# Mutating a nanobody against a Streptomyces peptidoglycan-binding protein

A glycine just past the end of a helix is the landmark of this site on a peptidoglycan-binding protein from Streptomyces. With no side chain, it leaves its backbone open to approach, and the starting nanobody gathers its second binding loop, CDR2, around it.

Target sequence: MKLKLASLGAATLMFSGLGLIAPSTATAATSCASNVAIWKTESTYIQLPTTSGGNITCEMSQGAQGPHVRALQNALNNCYGAGLDADTIFGTKTYNALRDAQAEAGTGDDGIYGPLTRDALEWPRFNKSGYFTGYCAKR

Starting nanobody: EVQLVESGGGLVQPGRSLTLSCAASGFTFDDNFIGWYRQAPGKQRELVAAIFKDYINNADSVKGRFTISRDNAKNSIYLQMNSLRPEDTALYYCAARRRGKTELYWGQGTQVTVSS

Co-folded model of the target and the binder:
Amino acid sequence: MKLKLASLGAATLMFSGLGLIAPSTATAATSCASNVAIWKTESTYIQLPTTSGGNITCEMSQGAQGPHVRALQNALNNCYGAGLDADTIFGTKTYNALRDAQAEAGTGDDGIYGPLTRDALEWPRFNKSGYFTGYCAKR
Amino acid sequence: EVQLVESGGGLVQPGRSLTLSCAASGFTFDDNFIGWYRQAPGKQRELVAAIFKDYINNADSVKGRFTISRDNAKNSIYLQMNSLRPEDTALYYCAARRRGKTELYWGQGTQVTVSS
């Protein structure tokens, strides 16, 4: 499946609930391409998918490949018990595991990673040596 | 009430093997997260090996030497520790959490000492 999304996606930005009515605008989704370590304490961090420029607001779906996919696969394995190979390839197994995790997290289970899924999923915390601590929490 | 009880620790020589056991009451392992942690003197507690649903996680420092396993009929997990090294000396804890929850239940720990 190729990522051939036209600039679709309506993002309604409500600057004020008290009198601003803005038309919905289509917001082009930026693809995830990399990852970032975000330190939660002096000694623990999570890994989140990012754009190539380091922005955590990004999307990926079946067909993606790279370190951003591994970051997701590690979360699905460590925090949702998926049996993925963490091979950096967003194939059918990663798609199905993501759908299961989305359903468990109570968000849409379309198998597409985006900001809503980012915020709904739990992410594994790693120590300074890069080992999973066993602790999972939302970002 | 959830209780996790570790056993099987002891003093062993380098290169030898040891099997740790953890039995649960008030908690069914099933496809919940269950793991072995260790804490060496002066160090932070670290995950050594875990089973969660279809996934086994092993710390790099123990890969190929330690094997975690689960026996749901006995509501127990085990850690087979082969080729033990002095740096494996630590207090070993069994820990578990329910799927979808963040809090861990902890055992009291069992001491493993590896020295000549």

All structures and changes in binding here come from computation rather than bench measurement. Numbering runs sequentially along each chain and follows no antibody scheme.

The glycine is target G81. Binder F52, K53 and Y55 rest against it, D54 makes a backbone-to-backbone hydrogen bond with it, and N57 hydrogen-bonds to nearby target N78. A second patch is the target loop from F132 to C136. Binder F33, L47 and T102 lie against this loop, while Y37 and R97 hydrogen-bond to its backbone.

Each design is compared with the reference, the best design so far, which is initially the starting nanobody. Mutations are always in the binder.

## Design 1: F52→N/Y55→N/L104→Y

With F52→N/Y55→N/L104→Y, predicted affinity decreases sharply. In the reference, F52 covers target N78 through G81, Y55 meets target N77, N78 and G81, and L104 in CDR3 only grazes target G134. The mutant has no reliable pose. Trading two aromatic rings for small amides plausibly removes much of the packing, though no single mutation can be blamed.

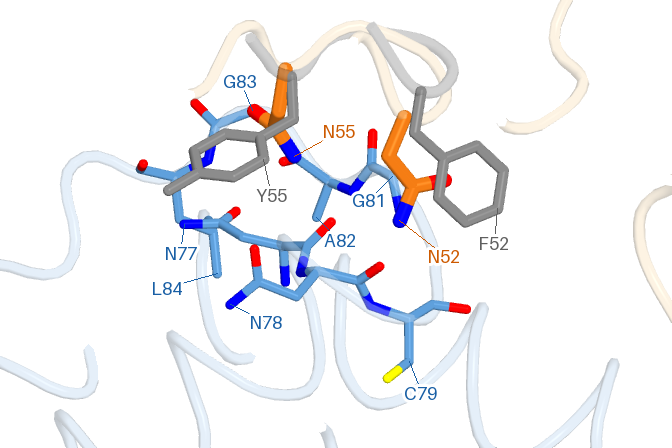
F52→N/Y55→N overlaid on the reference pose near target N77, N78 and G81, with old side chains gray, new ones orange and target residues blue. These views use one predicted model apiece and draw its polar contacts as dashes; the description keeps to bonds found in a majority of the models.

## Design 2: K53→F

K53→F is predicted to impair binding severely. The CDR2 lysine lies against target G81, and with phenylalanine the complex cannot be placed with confidence. The position may need a positive charge or a flexible chain, and phenylalanine offers neither.

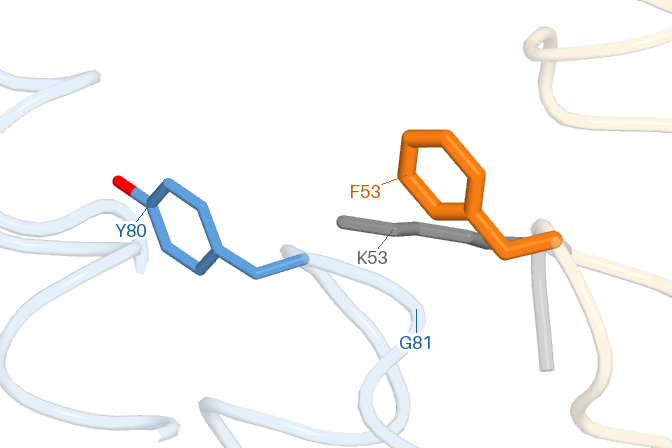
K53→F overlaid on the reference pose beside target Y80 and G81.

## Design 3: F52→L/L104→M

For F52→L/L104→M, predicted binding is stronger. L52 gives up target N78 but keeps C79, Y80 and G81, and neighboring binder Y55 gains target G83. M104 settles against target Y135, where leucine had only brushed G134. Leucine may fit the helix end more comfortably, and flexible methionine may reach the aromatic ring more easily, but their contributions are not separated. Both mutations enter the reference.

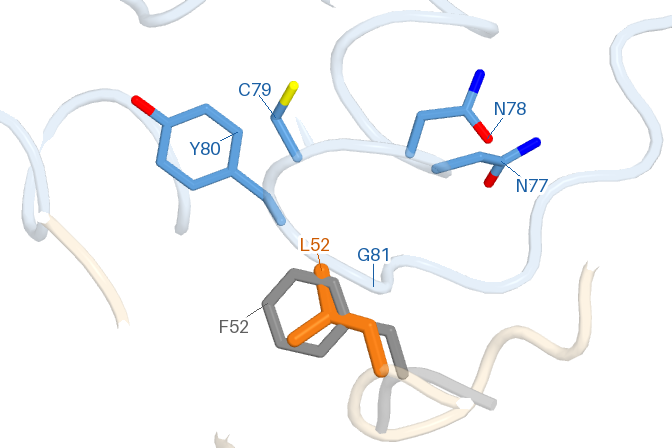
F52→L beside target N78, C79, Y80 and G81.

## Design 4: D54→Y/Y55→V/T102→L

The predicted effect of D54→Y/Y55→V/T102→L is strongly negative. In the current reference, D54 only skims target G81, as T102 does target Y135 and C136, whereas Y55 spreads across target N77, N78, G81 and G83. No dependable pose emerges. Valine probably cannot cover that surface, although added bulk at the other positions could also interfere.

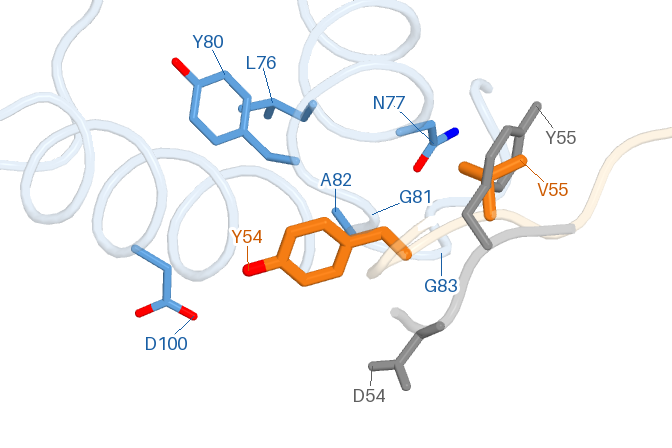
D54→Y/Y55→V overlaid on the reference pose near target N77, G81 and G83.

## Design 5: N57→T

N57→T makes predicted binding much weaker. The CDR2 asparagine hydrogen-bonds to target N78, and the mutant's placement is uncertain. Threonine is also polar, but it is shorter and branched, so its hydroxyl may fall short of the partner that the amide reaches.

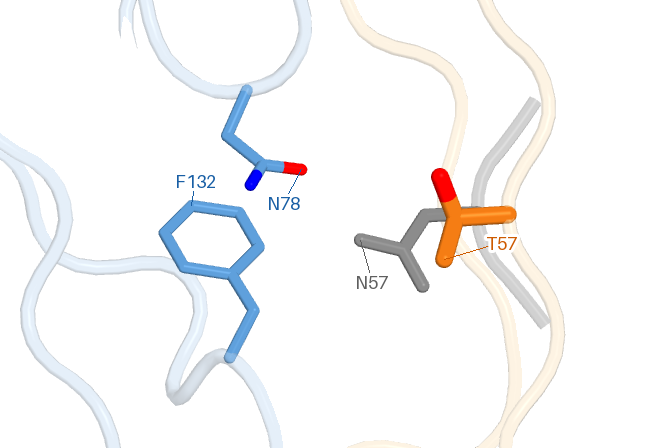
N57→T overlaid on the reference pose with target N78 and F132.

## Design 6: Y55→D/N57→F/T102→V

Predicted affinity decreases steeply with Y55→D/N57→F/T102→V. The mutations remove the ring lying over target G81 and G83, take away the amide bonded to target N78, and alter a marginal CDR3 contact. Without a trustworthy pose, the likeliest reading is that CDR2 loses packing and polar pairing together.

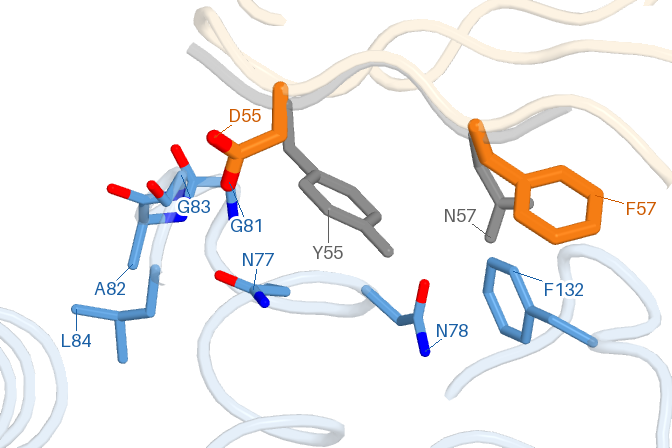
Y55→D/N57→F overlaid on the reference pose near target N78, G81 and F132.

## Design 7: N57→Y

N57→Y has a large negative predicted effect. The amide that pairs with target N78 is gone, and no convincing pose results. Since both a small and a large hydroxyl-bearing residue fare badly, the position seems to need asparagine's particular geometry as well as the ability to hydrogen-bond.

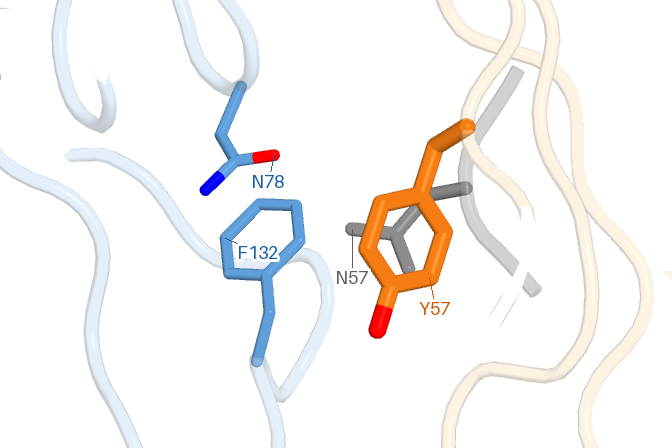
N57→Y with target N78 and F132.

## Design 8: K53→V/D54→Y

With K53→V/D54→Y, predicted binding is far weaker. K53 leans on target G81 in the reference and D54 hardly reaches it, while the mutant's contacts cannot be established. The result agrees with a need for lysine at 53. However, D54→Y also appears in design 4, so either mutation could be responsible.

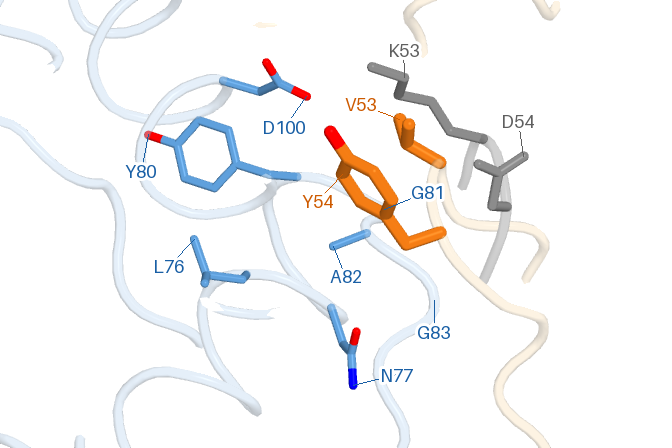
K53→V/D54→Y overlaid on the reference pose near target Y80, G81 and A82.

## Design 9: D31→N

D31→N is predicted to improve binding. This CDR1 position has no persistent contact with the target before or after, and elsewhere binder Y55 loses its packing against target N78. The contacts do not explain the gain. Removing a negative charge might act indirectly, through loop shape or longer-range electrostatics. N31 joins L52 and M104 in the reference.

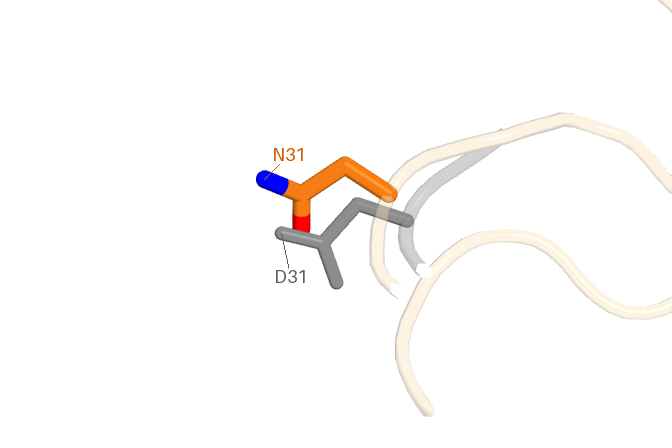
D31→N, with no target residue close enough to draw.

## Design 10: K101→S

K101→S leaves predicted affinity about the same. The CDR3 lysine makes no lasting contact, and serine only brushes target C136, so this side chain appears to contribute little. The reference keeps K101.

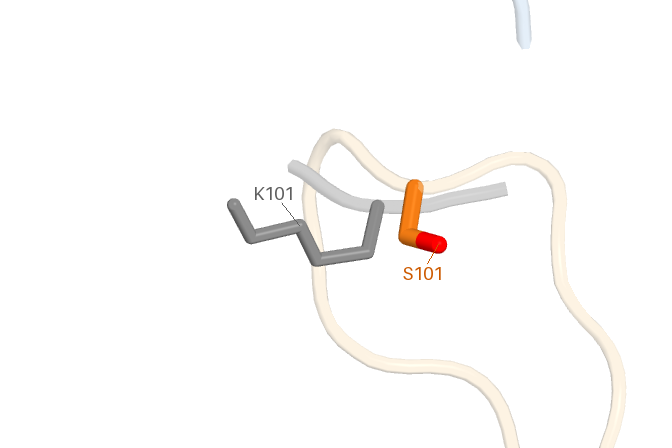
K101→S, with no target residue within drawing range.

## Design 11: N57→F/R99→N

N57→F/R99→N is predicted to impair binding greatly. In the reference, N57 bonds to target N78, and R99 in CDR3 forms a salt bridge with target E104. Phenylalanine lacks the amide and asparagine lacks the charge, and the mutant finds no credible pose. Because other replacements of N57 are very costly alone, this design cannot show how much the salt bridge matters.

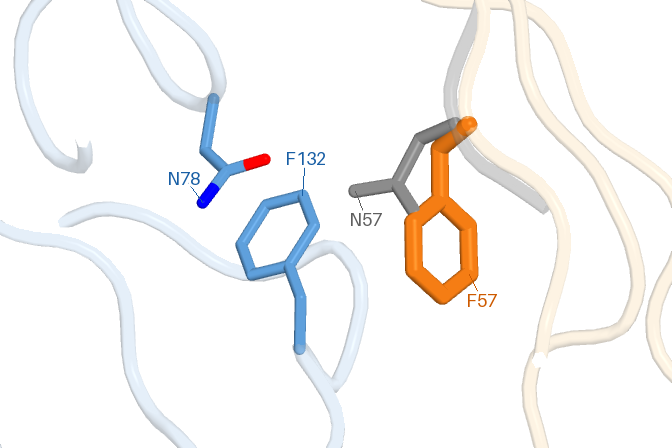
N57→F overlaid on the reference pose with target N78 and F132.

## Design 12: T28→A

The predicted effect of T28→A is roughly neutral. Neither threonine nor alanine at this CDR1 position engages the target consistently, which fits the result. The reference is unchanged.

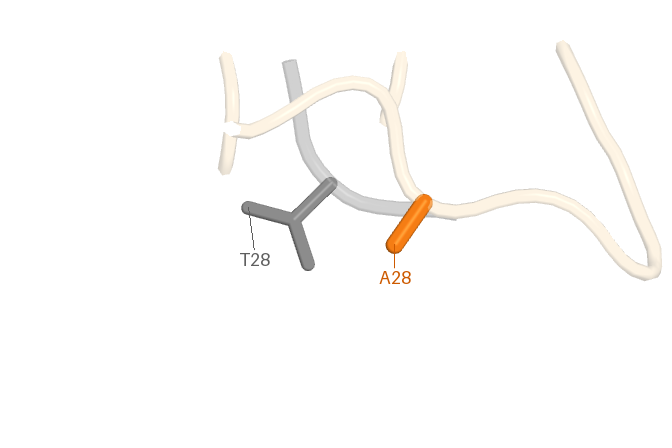
T28→A, with no target residue near enough to show.

## Design 13: Y55→F/R97→G

With Y55→F/R97→G, predicted affinity decreases greatly. F55 retains tyrosine's contacts with target N77, G81 and G83. In CDR3, glycine loses arginine's hydrogen bond to the backbone of target G134. The rest of that loop also shifts: M104 leaves target Y135, T102 moves against it, and R99 meets target Y80.

These changes point to R97→G as the more likely cause, though it is not tested alone. Glycine removes an anchoring side chain and may also loosen the loop.

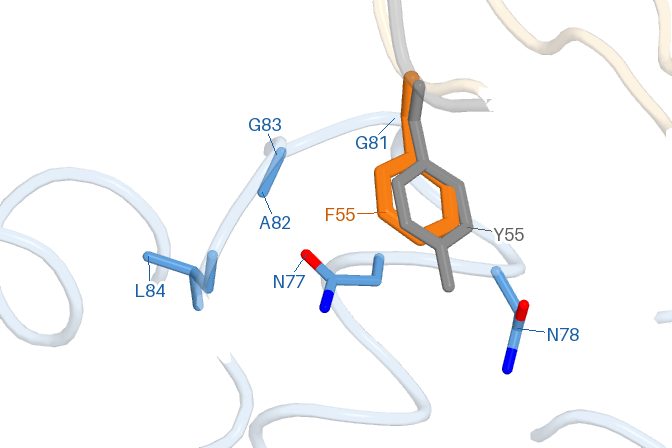
Y55→F beside target N77, G81 and G83.

## Design 14: T28→A/I34→L/K101→S

Predicted affinity increases with T28→A/I34→L/K101→S. CDR1 positions 28 and 34 have no stable target contact in either form, and S101 just grazes target C136, so direct contacts offer little explanation. T28→A and K101→S are each about neutral against this same reference, which suggests that I34→L or the combination matters, perhaps through packing inside the nanobody. All three mutations are carried forward.

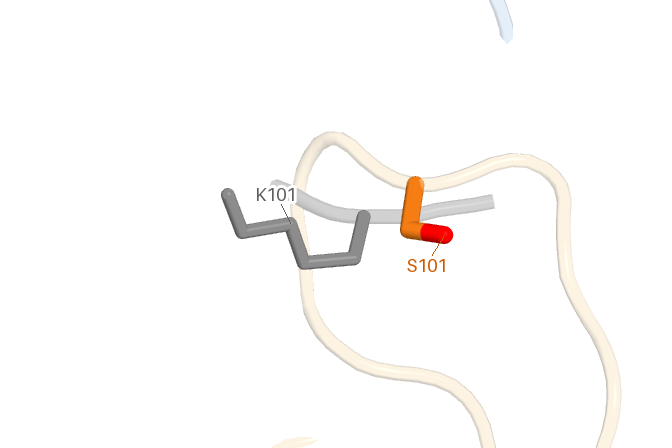
K101→S, with no target residue close enough to appear.

## Design 15: K53→E/R97→F/G100→E

For K53→E/R97→F/G100→E, predicted binding is much weaker. In the current reference, K53 hydrogen-bonds to the backbone of target Y80 and forms a salt bridge with target E104. R97 bonds to the backbone of target G134, and G100 lightly touches target E122.

The mutant cannot be positioned reliably. The new glutamates would face acidic target residues, and phenylalanine cannot replace arginine's hydrogen bond, so all three mutations are plausible liabilities.

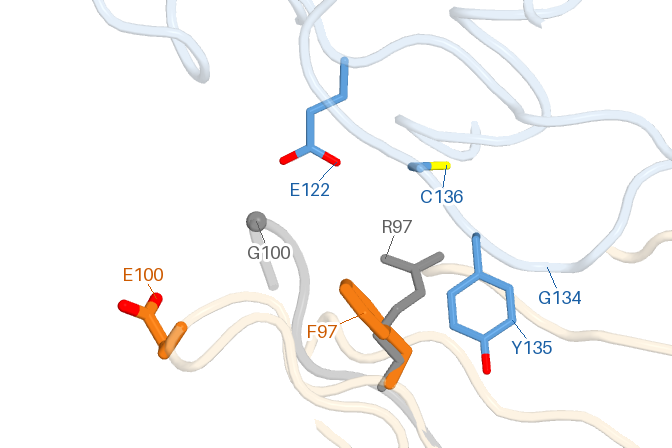
R97→F/G100→E overlaid on the reference pose near target E122, G134 and C136.

## Design 16: L52→V/G100→E

L52→V/G100→E has a strongly negative predicted effect. Valine keeps target G81 but loses C79 and Y80, and binder K53 loses its bonds to target Y80 and E104. E100 gains a hydrogen bond through its backbone to target E122, but brings like charges together. Binder R99 picks up target Y80 and a hydrogen bond to the backbone of target C79. The new contacts apparently cannot offset poorer CDR2 packing, charge repulsion or both.

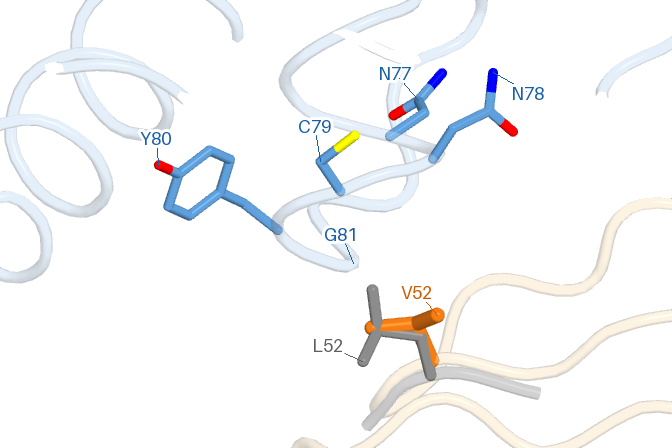
L52→V beside target C79, Y80 and G81.

## Design 17: L52→I/Y55→H

L52→I/Y55→H is predicted to impair binding. Like valine, isoleucine retains only target G81, and binder K53 again loses its bonds to target Y80 and E104, resting on G81 instead. H55 keeps target N77 and G81, drops G83 and hydrogen-bonds to N78. Elsewhere, binder D54 and D60 gain hydrogen bonds to target G81 and Y131 respectively, while binder F33 leaves target F132.

Valine and isoleucine both branch next to the backbone, a shape that may suit the helix end less well than leucine's. Neither is tested alone, so this remains an inference.

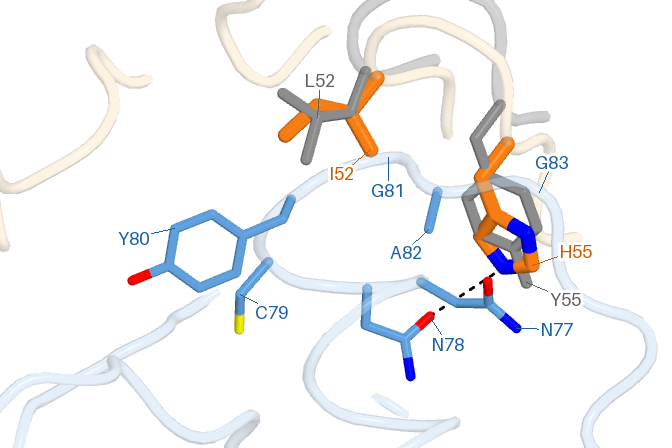
L52→I/Y55→H along target N77 through G83.

## Design 18: D54→N

With D54→N, predicted affinity decreases. Aspartate has no sustained target contact in the reference, whereas asparagine makes a backbone-to-backbone hydrogen bond with target G81, and binder D60 comes against target Y131. These added contacts do not account for the decline. Aspartate may help shape CDR2, and it stays in the reference.

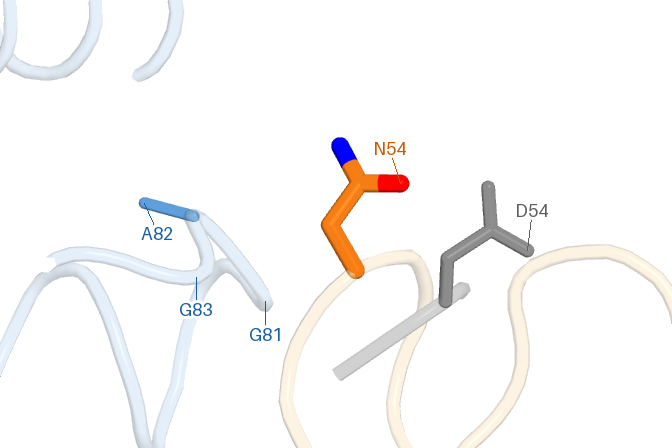
D54→N beside target G81, A82 and G83.

## The resulting nanobody

Design 14 is the best overall, carrying T28→A/D31→N/I34→L/F52→L/K101→S/L104→M. Its predicted binding is much stronger than that of the starting nanobody, and its interface is modelled with confidence.

Final sequence: EVQLVESGGGLVQPGRSLTLSCAASGFAFDNNFLGWYRQAPGKQRELVAAILKDYINNADSVKGRFTISRDNAKNSIYLQMNSLRPEDTALYYCAARRRGSTEMYWGQGTQVTVSS

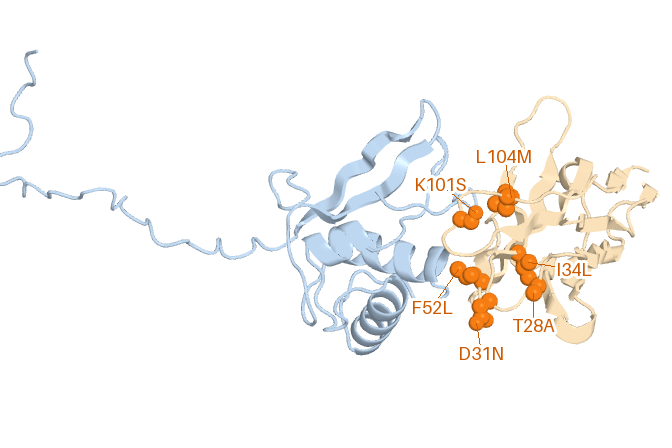
The whole final complex, with the target pale blue, the binder pale orange and side chains that differ from the start as orange spheres.

## What this target wants from a binder

Around target G81, the predictions favor a CDR2 that combines close packing with well-placed polar groups. Binder L52 covers target C79, Y80 and G81, and an aromatic ring at 55 spans target N77, G81 and G83. Single mutations give the clearest support to binder N57, whose amide pairs with target N78, and K53, which reaches the backbone of target Y80 and the charge of E104. Binder R99 pairs with that same glutamate.

Along the target's F132 to C136 loop, the favored model places binder F33 and L47 against target F132, with Y37 bonded to the backbone of target T133, although none of these is varied. It also keeps R97 as a long hydrogen-bond donor to target G134 and a flexible, hydrophobic M104 against target Y135. Away from direct contact, the predictions favor binder N31, D54 and possibly L34, while A28 and S101 are tolerated.

The predictions argue against replacing binder K53 or N57. With less certainty, because the mutations come in groups, they also disfavor asparagine, valine or isoleucine at 52, small residues at 55, loss of R97, and acidic side chains facing target E104 or E122.